A lone histidine sits among the valines, leucines and charged residues of a helical stretch of RegA, the photosynthetic apparatus regulatory protein of Rhodobacter capsulatus. It belongs to a long site, made of both helices and loops, against which a 67-residue minibinder laid its two helices.

The target sequence: MAEEEFAELGSDRSLLLVDDDNAFLTRLARAMEKRGFQTEIAETVSAGKAIVQNRAPAYAVIDLRLEDGNGLEVVEALRERRPEARIVVLTGYGAIATAVAAVKMGATDYLSKPADANDITNALLAKGEALPPPPENPMSADRVRWEHIQRVYELCDRNVSETARRLNMHRRTLQRILAKRSPR

The starting binder: GLWEQYFALLSELLALIMEFDRLYEERKRSGRKGYDMRLFRAVVDKMMSVEDQLREVDRQIDKAARQ

Computed backbone of the complex, before any changes:
Amino acid sequence: MAEEEFAELGSDRSLLLVDDDNAFLTRLARAMEKRGFQTEIAETVSAGKAIVQNRAPAYAVIDLRLEDGNGLEVVEALRERRPEARIVVLTGYGAIATAVAAVKMGATDYLSKPADANDITNALLAKGEALPPPPENPMSADRVRWEHIQRVYELCDRNVSETARRLNMHRRTLQRILAKRSPR
Amino acid sequence: GLWEQYFALLSELLALIMEFDRLYEERKRSGRKGYDMRLFRAVVDKMMSVEDQLREVDRQIDKAARQ
């Protein structure tokens, strides 16, 4: 059951939903309207950008994979027109590098699909912990490398010696990395 | 083999991330408007493709390990 937090939407309740899956868009739009949002939908980058140019919404949920291009174009357009907009990007499983790029380009946060209306509402309103912004230096690569070291560890059934061999690093070095968890 | 594919793709992804970061820092420092989005889009599209391939290789490695 979704939490009842919609009373905190403020005066502008406009919400743009951009995704090329019409069935998902229709279902999500209805669910978000029940939460107090005034939705508009777009199935393409072009349509999303047109809505932004005509009337920049206060909120947006944008899928990066669209039939006519990358949803980052809509993210950038909206952030430029409305610096305070709350923009959540929907991304596929295991797409952390892409999610970090989206945040650097102006998204407020990202969520992995599948995401339900409650998850999306929480991310748009920033009621819980939001994902931290990417580091200022090339730590995006460091963060992704760290994530993949963790994944290799899991693929090796948490065997430190085997993981170190696969990563071509000294076992002691790997142990140090595994002990120093990245902030979440 | 699968592990060679995994690390080749990861290496490619890390290089793309570094290229993205370079473009981002250059744009931020220069204050450039307009046309830079095409460069960012191209790099992000490649990152998305490499992440898809990594996900598939990851799945294959995991399947082989579990038997």

Every structure here, and every gain, loss or tie, was estimated by computation rather than measured. Each round made one or more swaps in the best binder so far, which I call the reference, and was compared with it.

Round 1 swapped D to E at position 58, in the binder's second helix, where the aspartate formed a salt bridge with target R151 and lay against target L155. The variant underperformed in silico and was dropped. Glutamate kept both contacts, but binder I61 lost target L155, and binder M37 and F40 lost target M105. The longer side chain may have nudged the helix while preserving the charge pair.

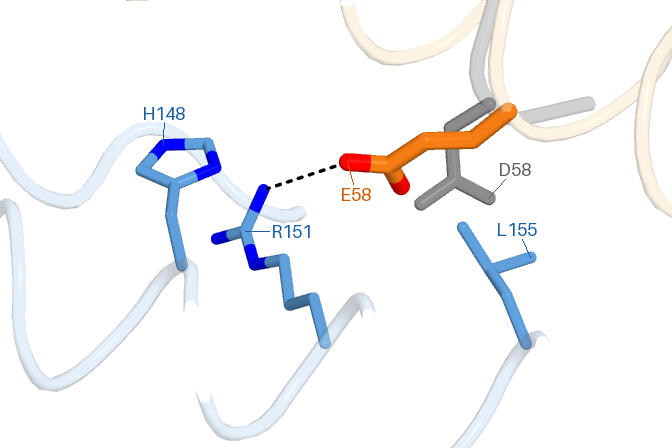
D to E at position 58, with the old side chain in gray, the new one in orange, and target H148, R151 and L155 in blue. These views use one predicted model apiece and draw its polar contacts as dashes; the text follows the consensus of the predictions, so the two can differ.

Round 2 combined M to Y at position 37 with E to M at position 51. The methionine, in the binder's loop, touched target L72, E73, E76 and M105. The glutamate, in the second helix, rested on target A95 and A97 and hydrogen bonded to T98 and the backbone of I96 and A97. The modelled interaction got far weaker, and the reference stood. Binder Y37 traded target E76 for a hydrogen bond to N70, while binder M51 merely touched target G94 and A95. Losing the glutamate's hydrogen bonds was a plausible cause, though this round could not separate the swaps.

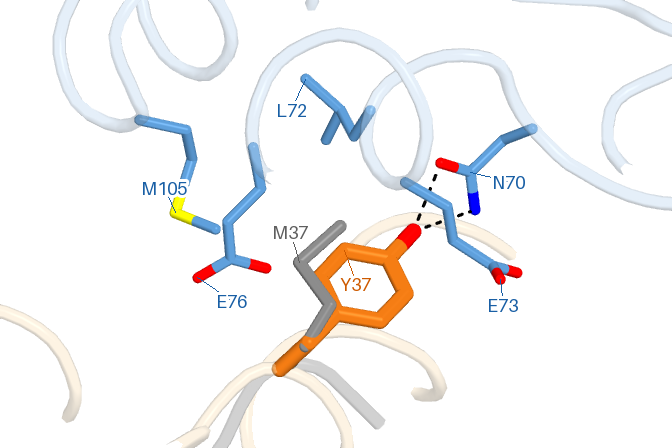
M to Y at position 37, beside target N70, L72, E73, E76 and M105.

Round 3 brought together L to W at position 10, L to I at position 54 and D to E at position 58. Binder L10, in the first helix, leaned on the target's histidine, H148, which binder L54 in the second only grazed. Binder D58 met target R151 and L155. This variant was slightly superior by the score, and all three swaps entered the reference.

The tryptophan spread across target V144, E147, H148 and R151, the isoleucine brushed R151, and the glutamate kept the aspartate's partners. Binder Y6 gave up a hydrogen bond to target H148. Since the swap at 58 had been unfavorable alone, the gain probably involved the others. The broad indole ring was the likelier contributor, but it was never tested by itself.

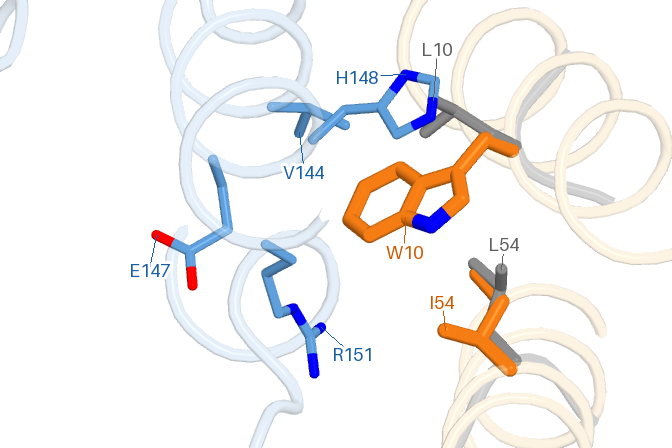
L to W at position 10 and L to I at position 54, with target V144, E147, H148 and R151.

Round 4 tried E to L at position 51. In the reference, this glutamate touched target A95 and hydrogen bonded to the backbone of I96, A97 and T98, as well as the T98 side chain. The swap was computed to be unfavorable and was discarded. Leucine retained only the contact with A95. Backbone NH groups at the start of a helix lack their usual partners, so a carboxylate probably suited this spot in a way that neither leucine nor the earlier methionine could.

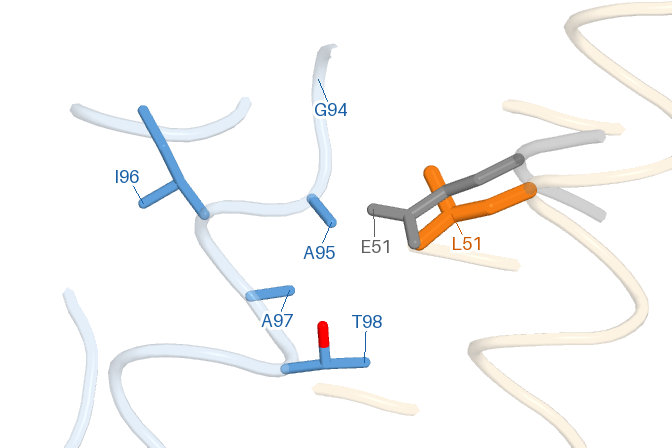
E to L at position 51, facing target G94, A95, I96, A97 and T98.

Round 5 made the swap F to D at position 20, where a ring from the first helix lay against target A101, K104 and M105. The modelled interaction was essentially unchanged, so the phenylalanine stayed. Aspartate replaced those contacts with a salt bridge to K104, and the new charge pair may have roughly repaid the lost nonpolar surface.

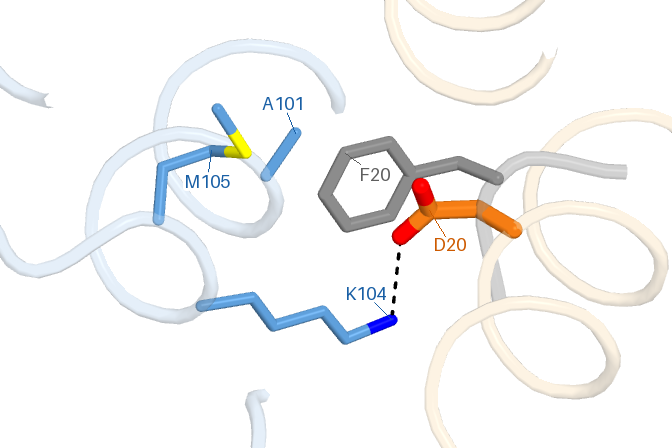
F to D at position 20, near target A101, K104 and M105.

Round 6 changed R to V at position 55, in the second helix. The arginine touched target Y93 and hydrogen bonded to its backbone, while sitting close to target R65. Valine outperformed it in silico and was carried forward. It still rested on Y93, and contacts elsewhere were unaltered. Relieving the repulsion between two positive charges was probably worth more than the hydrogen bond.

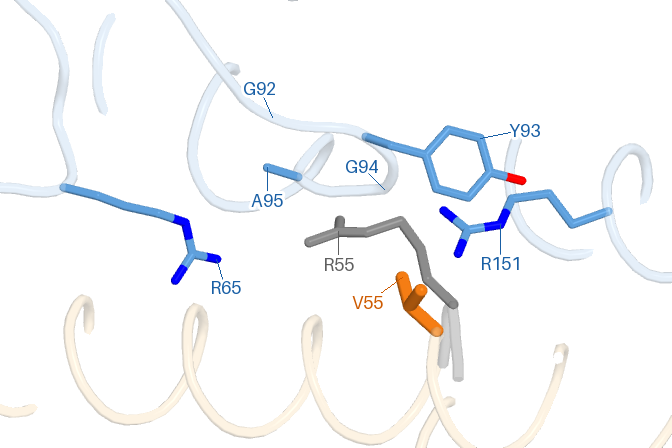
R to V at position 55, with target R65, G92, Y93, G94, A95 and R151.

Round 7 made three swaps: Y to Q at position 6, V to I at position 44 and E to Q at position 58. The tyrosine, in the first helix, touched target L155. In the second helix, the valine met target L72, and the glutamate paired with target R151 while also touching L155. The result was far inferior by the score and was set aside. The binder could not be placed reliably on the target, so there were no new contacts to read. A lost ring, crowding near target L72 or a missing salt bridge could each have contributed.

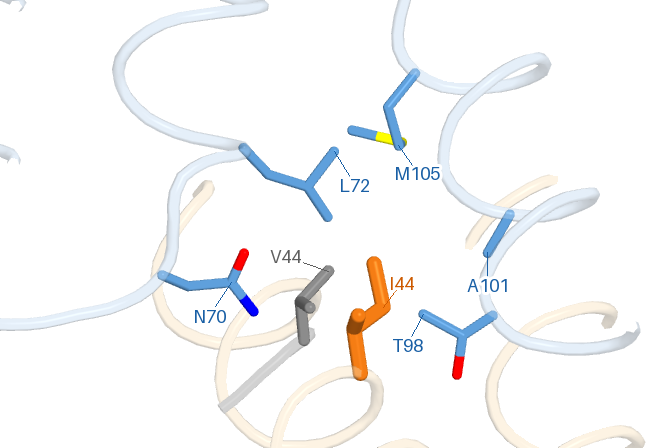
V to I at position 44, among target N70, L72, T98, A101 and M105.

Round 8 swapped L to F at position 14, where the first helix met target V144 and R145. The modelled interaction got slightly stronger, making this the new reference. Phenylalanine held both contacts and also reached target H148, which suggested that the larger, flat side chain covered this patch more fully.

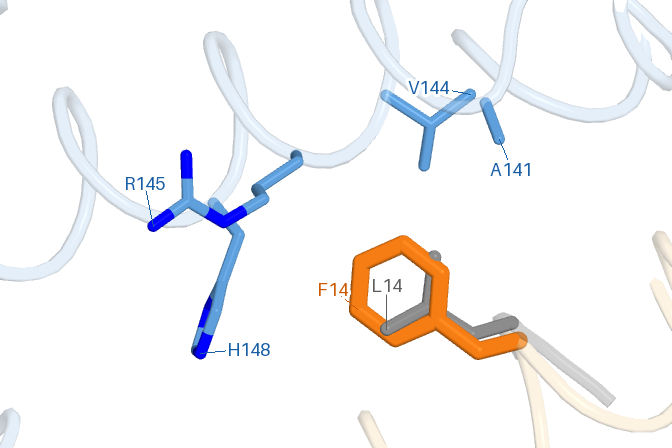
L to F at position 14, against target A141, V144, R145 and H148.

Round 9 tested D to R at position 62, near the end of the second helix, where the aspartate only skimmed target L155. The two designs performed about equally in silico, and the reference was retained. Arginine made fuller contact with L155, but this peripheral position apparently had little influence alone.

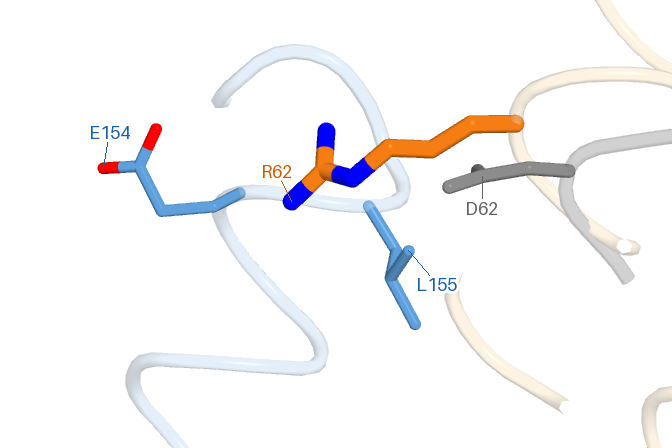
D to R at position 62, next to target E154 and L155.

Round 10 went back to the loop with M to R at position 37. In this reference the methionine lay against target L72 and M105. The swap was computed to be roughly neutral and was not kept. Arginine made just a glancing contact with target E76, so the methionine's contacts seemed to contribute little. That was also an indirect hint that position 51 had mattered in round 2.

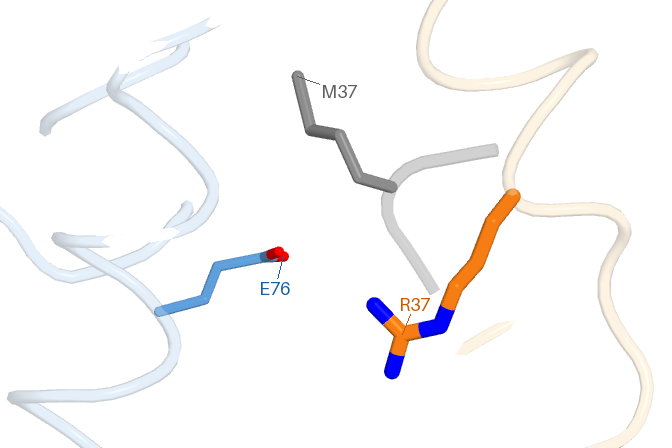
M to R at position 37 near target E76, with the old binder superimposed on the new pose.

Round 11 paired F to M at position 40 with D to R at position 62. The phenylalanine, early in the second helix, touched target M105, and the aspartate hardly reached target L155. By a slight margin the pair outperformed the reference in silico, and it took its place. Methionine kept the contact with M105 and arginine settled against L155, while binder R41 gained contact with target L72 and a salt bridge to E76. Because the swap at 62 had been neutral alone, the flexible methionine probably helped, either by itself or in combination with it.

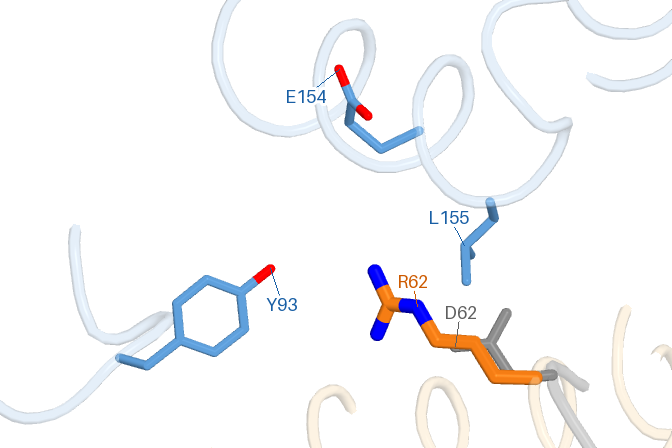
D to R at position 62, with target Y93, E154 and L155.

Round 12 combined F to D at position 14 with M to K at position 47. The ring covered target V144, R145 and H148, and the methionine, in the second helix, sat on target A97. The modelled interaction got weaker, so neither swap was adopted. Aspartate found no stable partner, whereas lysine stayed on A97 and hydrogen bonded to its backbone. Binder W10 also lost a hydrogen bond that it had been making to target H148. Uncovering the patch beneath the ring was a likely cost, though placing a charge against alanine may have hurt too.

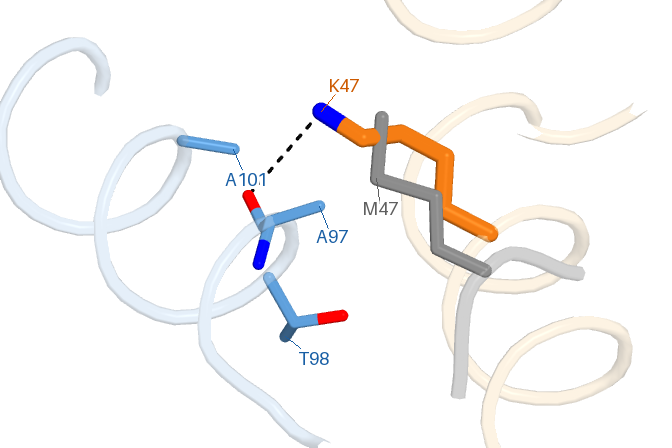
M to K at position 47, beside target A97, T98 and A101.

Round 13 tried F to Y at position 14, adding a hydroxyl to the ring that lay on target V144, R145 and H148. This was computed to be slightly unfavorable, and phenylalanine remained. Tyrosine touched R145 and hydrogen bonded to H148 but left V144, while binder W10 lost its own bond to that histidine and its contact with target E147. The hydroxyl may have competed with the tryptophan for the same partner.

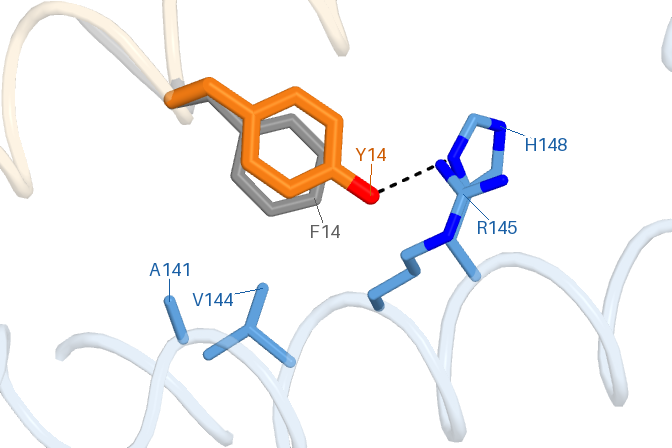
F to Y at position 14, with target A141, V144, R145 and H148.

Round 14 swapped D to G at position 21, in the first helix. The aspartate formed a salt bridge with target K104 and a hydrogen bond with S140. By the score it was about a tie, and the reference held. Glycine scarcely reached target P138 and M139, although binder I17, M18 and F20 gained contacts in that stretch. These may have compensated, or the polar contacts may have been worth little in competition with water.

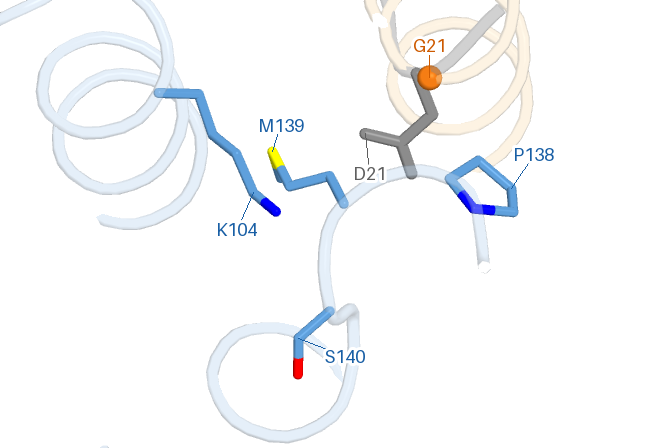
D to G at position 21, near target K104, P138, M139 and S140.

Round 15 made the swap D to W at position 52, where the second helix formed a salt bridge with target R65. The modelled interaction hardly moved, and the aspartate was kept. Tryptophan only brushed R65, binder R41 lost target L72, and binder M48 lost target L64. The contacts did not explain why this cost so little.

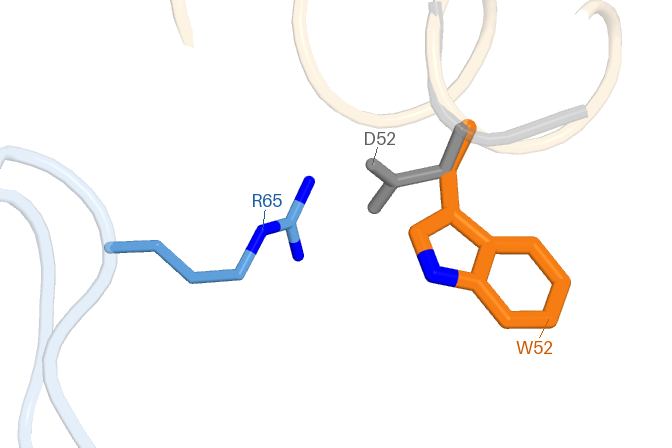
D to W at position 52, beside target R65.

The best design overall was the one from round 11, which was far superior to the start by the score. It carried W10, F14, M40, I54, V55, E58 and R62.

Its sequence: GLWEQYFALWSELFALIMEFDRLYEERKRSGRKGYDMRLMRAVVDKMMSVEDQIVEVERQIRKAARQ

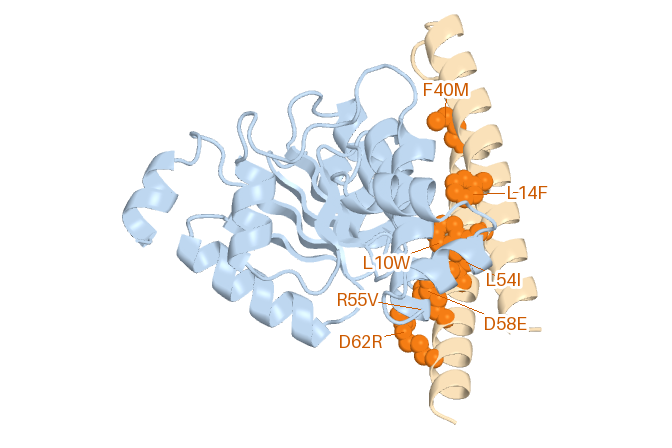
The whole final complex, with the target in pale blue, the binder in pale orange, and the side chains that differ from the start as orange spheres.

For anyone designing against this site, the predictions favored aromatic side chains around target H148. At binder position 14, phenylalanine edged out both leucine and tyrosine, and tryptophan at 10 came with a slightly favorable combination. They also favored glutamate at 51, to hydrogen bond with the target backbone from I96 to T98, and a small, uncharged valine at 55, against target Y93 and near R65. An acid at 58 paired with target R151, although glutamate alone did worse there than aspartate. Binder W3, F7, I17 and M48 supplied further nonpolar contact but were never varied.

The predictions argued against a nonpolar residue at binder position 51 and a positive charge at 55. They also disfavored charges introduced together at 14 and 47, and strongly disfavored the joint swaps at 6, 44 and 58. Binder positions 20, 21, 37, 52 and 62 each tolerated a very different side chain, so a contact that looked convincing in the model was not always one the computed interaction depended on.